The starting design was a 94-residue minibinder that lay along the edge of a β-sheet in a universal stress protein from Halobacteria. All structures and outcomes here were computed, with designs judged at their predicted interfaces, and none was measured.

Target sequence: MYPVLVAVDRSETRARHQAEFVAGLPNATSEVEATVLYVFPHQDYSGAPQHAFEEIEAAVAAADTLEAAGVPVNRVAEGGEVASTILEHAAEVDAEMIVLGGRKRSGVAKVLMGSTAMDVLVSAERPVTVTG

Starting binder: MLPDLDLDDLRRFFGLTEPVRALPATDLKGNEVHVVYDEETPLILIIYPDKDGENVTFIVFPNARYKSLFNNILVLEFRGKEYTADLKRRLIRR

This is the structural model for those sequences.
């Protein structure tokens, strides 16, 4: 069992890259269990989040990519503070790895720019992957 | 191929004060992989080329210490636990 938390934003391109990285892990179809998480920041959604996941095209794209590759997926959407919600879900599933998306920028280190990535990194108790 | 690795850019971004080491390794297809660490600040980065070769993927251990790299197997200490990273397979396990 190799649980992986894939935390996506609204970019379908970044979400697909995150999903492709996970699908390429060794023995992904037999050992990897993915949780695809979208966090609604500031809880400005209008109700219970029962179907909110399907409203997020990027989250659906990541989940579909993983399922098409044969990786089991748990679909999660939740309101809250983005970094703390990512960290809480990673702990709940005992994730071996958290997978975030990075922005393409000049300079290798600038791929990590973004308050969410750094907020997760400073508190993570597990490896954090940032896909470009 | 990976973009040119800029150790000074990485040092400034992470706020490091001592020399940053970069150790080469390879993935399954023979592409260059970098293991970057700082001996003074507990930080390890593993840097892979993306599928297209235009971007990179980072695997980051923000509180980790380098132990060894042999035959593309990286051993590191992270939060009090020993991890192995099979750099060819992109597999990290305790």
């Amino acid at each position: 069992m190799y649980p992986v938390l894939v935390a996506v934003d609204r970019s379908e391109t970044r979400a697909r890259h995150q999903a492709e990285f996970v699908a390429g892990l060794p023995n992904a179809t037999s050992e990897v269990e993915a949780t695809v998480l979208y966090v609604f920041p500031h809880q400005d959604y209008s109700g219970a989040p029962q179907h909110a996941f399907e409203e997020i095209e990027a989250a659906v794209a990541a989940a579909d990519t993983l399922e098409a590759a044969g990786v089991p997926v748990n679909r999660v959407a939740e309101g809250g503070e983005v970094a703390s919600t990512i960290l809480e879900h990673a702990a709940e599933v005992d994730a071996e790895m958290i997978v975030l998306g990075g922005r393409k920028r000049s300079g290798v280190a600038k791929v990590l720019m973004g308050s969410t990535a750094m907020d997760v990194l400073v508190s993570a108790e597990r490896p954090v992957t940032v896909t470009g | 191929m990976l973009p040119d690795l800029d150790l000074d850019d990485l040092r400034r971004f992470f706020g490091l004060t001592e020399p940053v080491r970069a150790l080469p390794a390879t993935d399954l297809k023979g592409n260059e992989v970098h293991v970057v660490y700082d001996e003074e600040t507990p930080l390890i980065l593993i840097i892979y080329p993306d599928k297209d070769g235009e971007n990179v993927t980072f695997i980051v251990f923000p509180n980790a210490r380098y132990k060894s790299l042999f035959n593309n197997i990286l051993v590191l200490e992270f939060r009090g636990k020993e991890y192995t990273a099979d750099l060819k397979r992109r597999l990290i396990r305790r």

The binder's fourth strand paired with the target's C-terminal end, the backbones of Val56, Phe58 and Val60 hydrogen-bonding to target Gly132, Val130 and Val128. On one flank, binder Phe13 lay against target Leu112, Met113 and Met118. On the other, the binder's tail reached target Tyr2 and Pro26.

The first variant combined D50L, I59L and L91V. Asp50 had grazed target Gly132, Ile59 had rested on target Thr129, and Leu91 on target Tyr2 and Pro26. The model found it far less likely to bind. It could not be placed with confidence, so no contacts explain the loss.

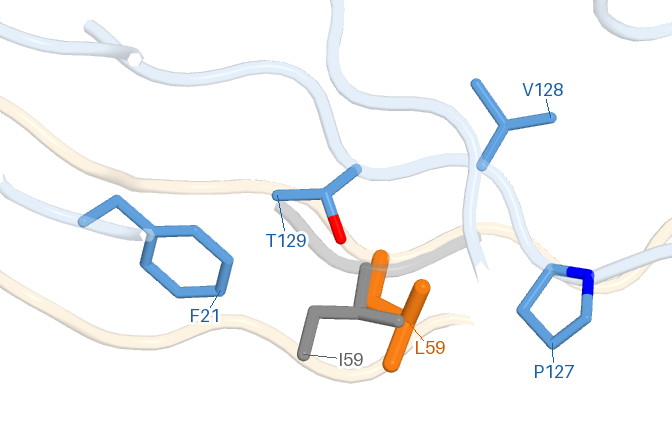
I59L near target Phe21, Val128 and Thr129, with the old side chain gray, the new one orange and target residues blue. Only one of the repeated predictions is pictured each time, with dashes for its possible hydrogen bonds; some don't hold up in repeat predictions, and the text doesn't count them.

D50N, V60T and A85V came next, changing Asp50 again, Val60, which sat against target Leu121, and Ala85, which had no steady contact. Predicted binding was about the same. Asn50 and Thr60 added hydrogen bonds to the backbone of target Gly132 and Val128, respectively. Threonine, shaped much like valine, also kept the Leu121 contact.

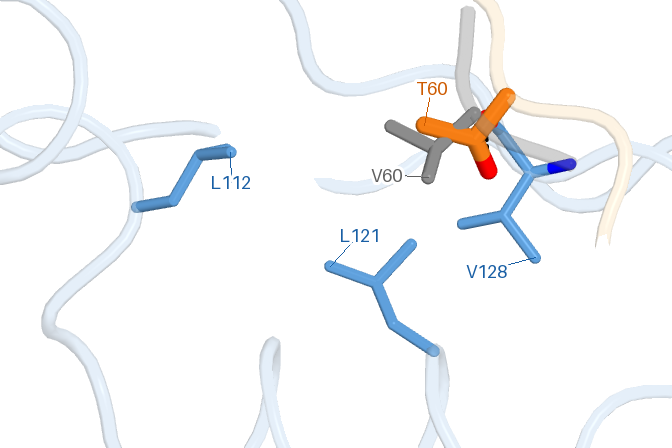
V60T with target Leu112, Leu121 and Val128.

T57L, F58V and V60K all fell in the pairing strand, where Thr57 had touched target Phe21 and Thr131, Phe58 target Val111 and Leu112, and Val60 target Leu121. Together they were predicted to impair binding. Leu57 added target Thr129, Val58 traded its partners for target Val108, and Lys60 hydrogen-bonded to Leu121's backbone. A charge beside that leucine may have been costly.

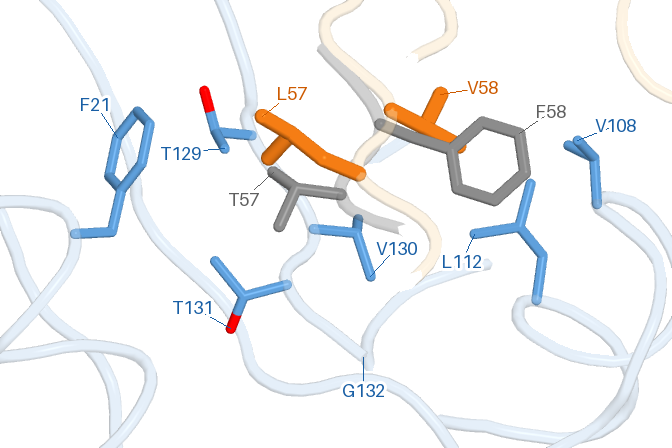
F58V and T57L with target Phe21, Val108, Leu112 and Thr129.

In D9E, F58S and R79F, Phe58 changed alongside Asp9, which brushed target Val108 and Ala109, and Arg79, which lay on target Glu125 and hydrogen-bonded to the backbone of target Ala124. The model saw little difference. Ser58 kept only its backbone bond, Phe79 stayed on Glu125, and Glu9 reached target Ala109 and Lys110, perhaps offsetting the lost packing.

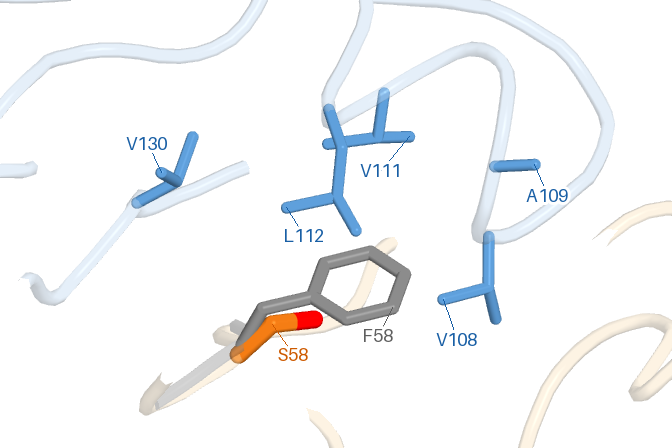
F58S with target Val111, Leu112 and Val130.

P3L, I59L and Y83R replaced Pro3, which had no stable partner, Ile59 on target Thr129, and Tyr83, which skimmed target Glu125 and Pro127. This variant was less likely to bind, by the model. Leu59 still met Thr129, while Leu3 and Arg83 held nothing steadily. Both I59L variants had fared poorly, possibly because β-branched isoleucine suits a strand better, though neither isolated it.

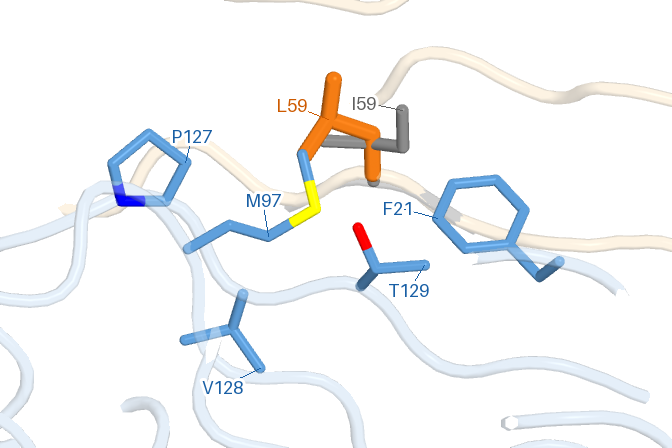
I59L with target Phe21, Met97 and Thr129.

Another variant joined D9E and F58M with F14Q, at a phenylalanine with no steady target contact. Predicted binding hardly moved, although the pose shifted. Met58 retained target Val111 but not Leu112, and neither Glu9 nor Gln14 found a lasting partner.

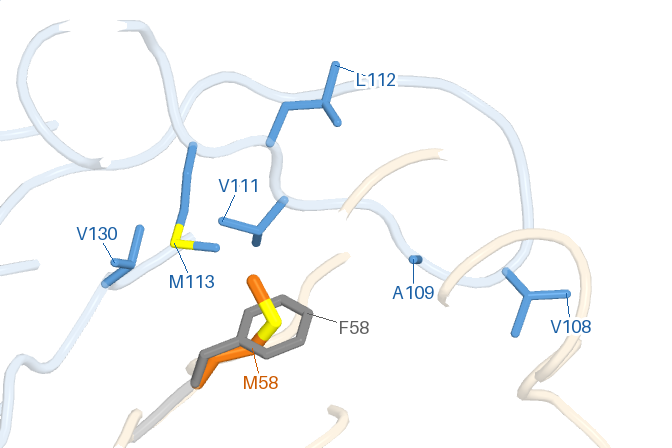
F58M with target Val111, Leu112 and Val130.

F58R, R79A and R89M revisited Phe58 and Arg79 and replaced Arg89, which leaned on target Pro26. The binder remained about as likely to bind, by the model. Arg58 made only the backbone bond, Ala79 still touched target Glu125, and Met89 just grazed Pro26. Apparently none of the original side chains was essential.

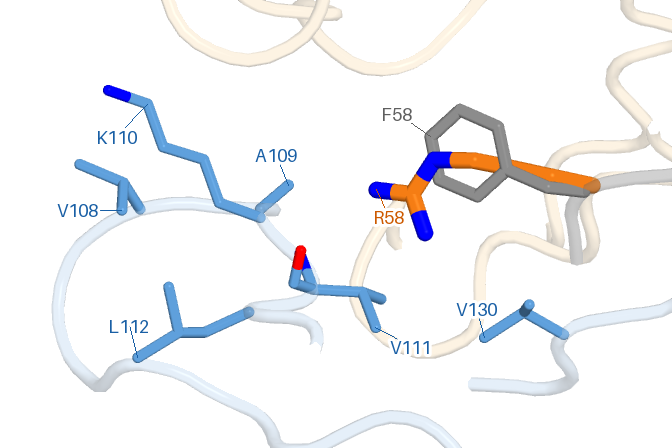
F58R with target Val111, Leu112 and Val130.

R79Y and R90K altered Arg79, beside target Ala124 and Glu125, and Arg90, which lightly touched target Phe21, Leu25 and Pro26. The pair was predicted to improve binding and gave the new working design. Tyr79 lay on Glu125 without the Ala124 hydrogen bond, and Lys90 kept the same faint contacts. These contacts do not explain the gain, particularly as phenylalanine at 79 had brought none in its variant.

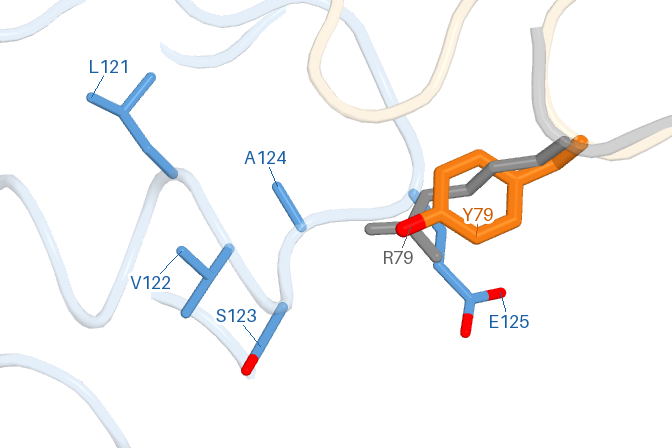
R79Y with target Ala124 and Glu125.

On this background, F13P and V60T changed Phe13, then against target Leu112 and Met118, and Val60, against target Leu121. They left predicted binding essentially level. Pro13 only brushed Met118, and Thr60 again added a hydrogen bond to target Val128, with no evident net benefit.

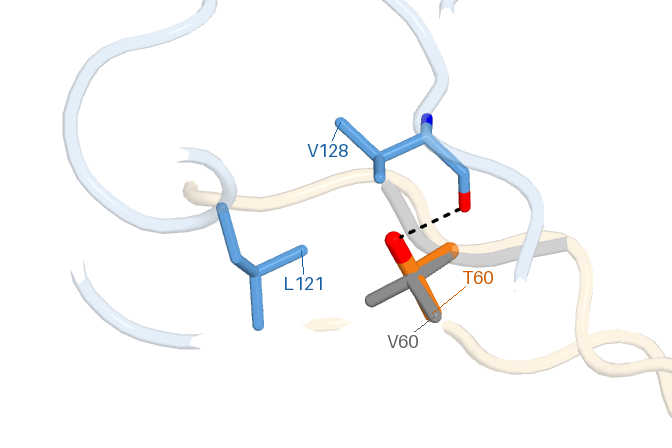
V60T with target Leu121 and Val128.

L10R, F14H and R89F replaced residues lying only lightly against target Val108, Leu121 and Pro26, respectively. By the model, binding became less likely. Arg10 and Phe89 made no steady contact, His14 grazed target Met118, and the binder shifted, losing tail contacts with target Tyr2 and Pro26. Polar substitutions may have unsettled the binder's first helix.

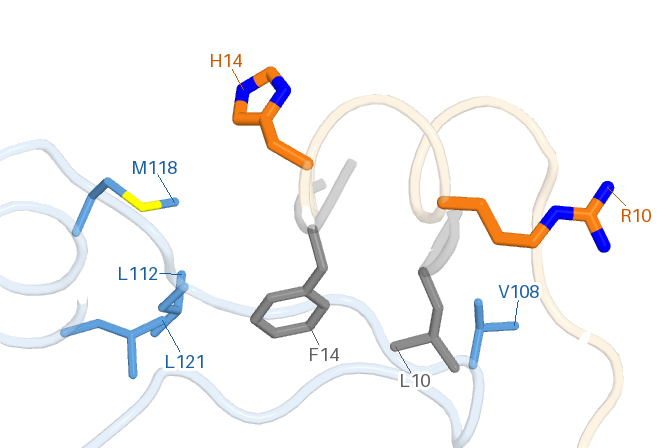
F14H and L10R with target Val108, Met118 and Leu121.

F13M, F58Y and V60I followed. Phe13 had lain on target Leu112 and Met118 and Val60 on target Leu121, while Phe58 now showed only its backbone bond. The model rated this variant more likely to bind, and it became the working design. Met13 met target Lys110 and Val111, and Ile60 kept Leu121. Tyr58 rested on Val111 and hydrogen-bonded to the backbone of target Ala109, so a ring with a polar tip plausibly suited this loop.

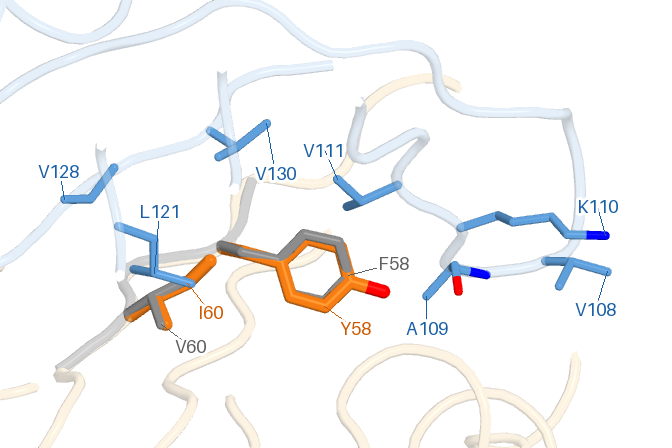
F58Y and V60I with target Ala109, Val111 and Leu121.

P3G, Y58S and I60V shortened Pro3, now touching target Gly107, and the newly placed Tyr58 and Ile60. The set was predicted to impair binding. Gly3 lost its contact and Ser58 lost target Ala109 and Val111, while Val60 held target Leu121. Serine had earlier been tolerated in place of phenylalanine, hinting that tyrosine offered something extra.

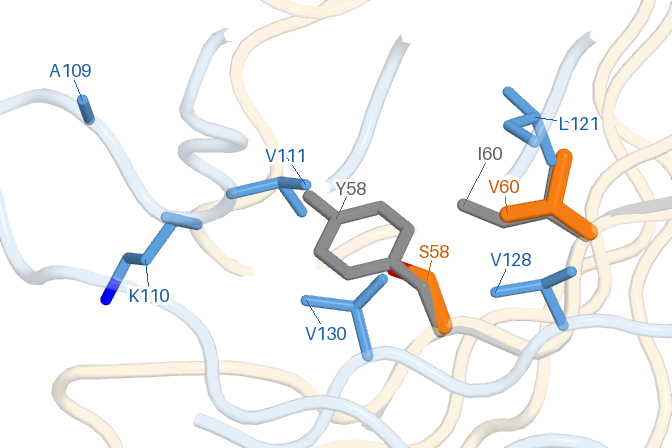
Y58S and I60V with target Ala109, Val111 and Leu121.

L43I, N55T and P62A involved Leu43, with no steady contact, Asn55, against target Lys104 and Gly132, and Pro62, against target Leu121. Binding was predicted to improve, and all three entered the working design. Their partners were unchanged, but binder Ile59 gained target Met97. Threonine favors extended backbone and alanine lifts proline's constraint, so the strand may have settled better.

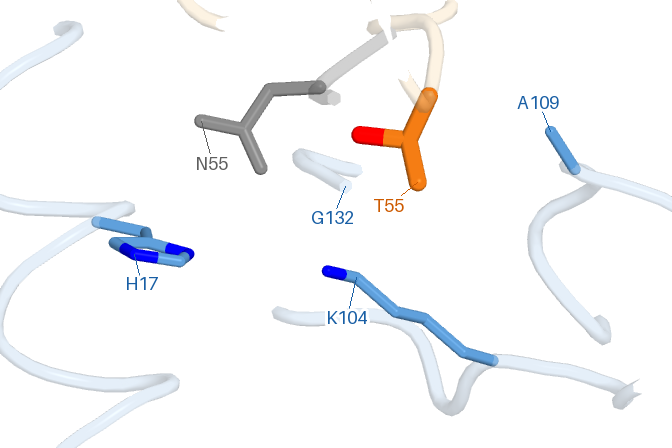
N55T with target Lys104 and Gly132.

Y58L, I60W and Y79H replaced Tyr58 on target Val111, Ile60 on target Met113 and Leu121, and Tyr79 on target Glu125. The result was less likely to bind, by the model. Those contacts survived and His79 hydrogen-bonded to target Ala124, but binder Ile59 and Ile92 both left target Met97. Tryptophan's bulk may have nudged the strand.

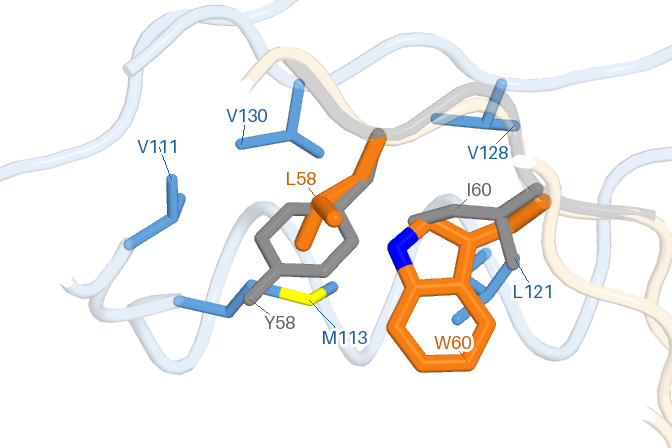
I60W and Y58L with target Val111, Met113 and Leu121.

I43F and Y58S enlarged Ile43, which had no regular target partner, and trimmed Tyr58 on target Val111. The model predicted impaired binding. Phe43 reached target Leu121 and Ser58 still touched Val111, but contacts with target Pro127, Met97 and Tyr2 were lost elsewhere. Again, a variant lacking the tyrosine fell short.

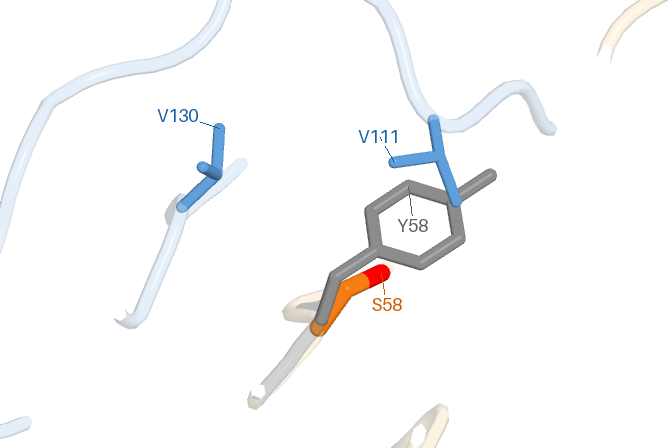
Y58S with target Val111 and Val130.

H34V and I92A changed His34, without a steady contact, and Ile92, which rested on target Met97 and made a backbone hydrogen bond to target Tyr2. Binding became less likely in the model. Val34 found no partner, and Ala92 kept the bond but lost Met97, suggesting that the larger hydrophobic side chain helped anchor the tail.

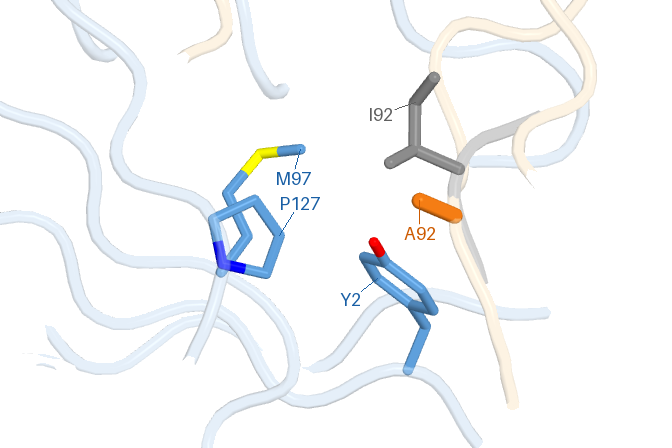
I92A with target Tyr2, Met97 and Pro127.

L5E, N63I and K90E altered glancing contacts: Leu5 with target Ala109 and Lys110, Asn63 with target Val122, and Lys90 with target Phe21, Leu25 and Pro26. They were predicted to impair binding severely. The pose moved, none of the new residues held a contact, and binder Ile92 left target Met97. Added negative charge may have been unwelcome on this acidic target.

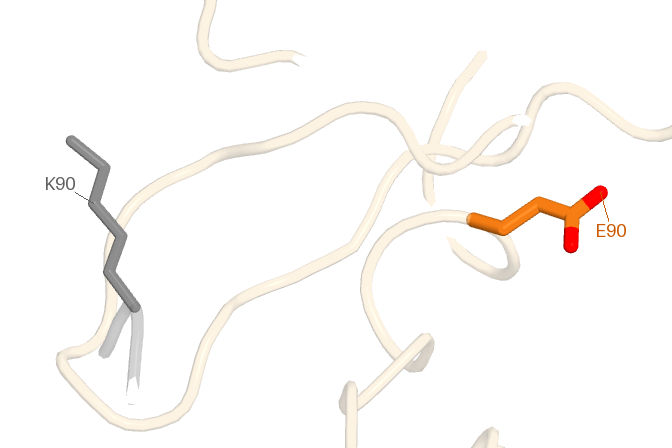
K90E, with the old binder laid onto the new pose and no target residue close enough to be drawn.

The best design overall carried F13M, L43I, N55T, F58Y, V60I, P62A, R79Y and R90K. By the model, it was far more likely to bind than the starting design, and its interface was confidently predicted.

Final binder: MLPDLDLDDLRRMFGLTEPVRALPATDLKGNEVHVVYDEETPIILIIYPDKDGETVTYIIFANARYKSLFNNILVLEFYGKEYTADLKRKLIRR

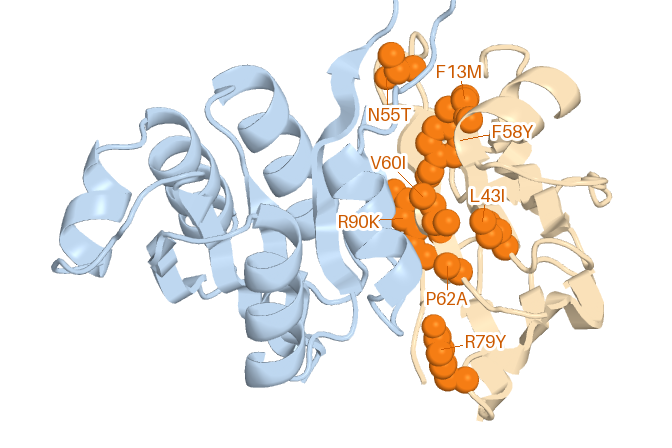
The final complex, with the target pale blue, the binder pale orange and side chains that differ from the start as orange spheres.

The predictions favor a binder that extends the target's sheet, pairing positions 56, 58 and 60 with target Gly132, Val130 and Val128. Along that strand they favor tyrosine at 58 against target Val111, isoleucine at 59 against target Phe21, Met97 and Thr129, and a medium-sized, β-branched residue at 60 against target Met113 and Leu121. Threonine at 55, alanine at 62 and tyrosine at 79, on target Glu125, accompanied predicted gains. The tail did best with isoleucine at 92 on target Met97, while binder Arg93 and Arg94 formed salt bridges with target Glu31 and Glu96.

The predictions argue against leucine at 59, lysine or tryptophan at 60, shrinking Tyr58 or Ile92, and glutamates at 5 and 90. Since substitutions always came in groups, each preference remains an inference.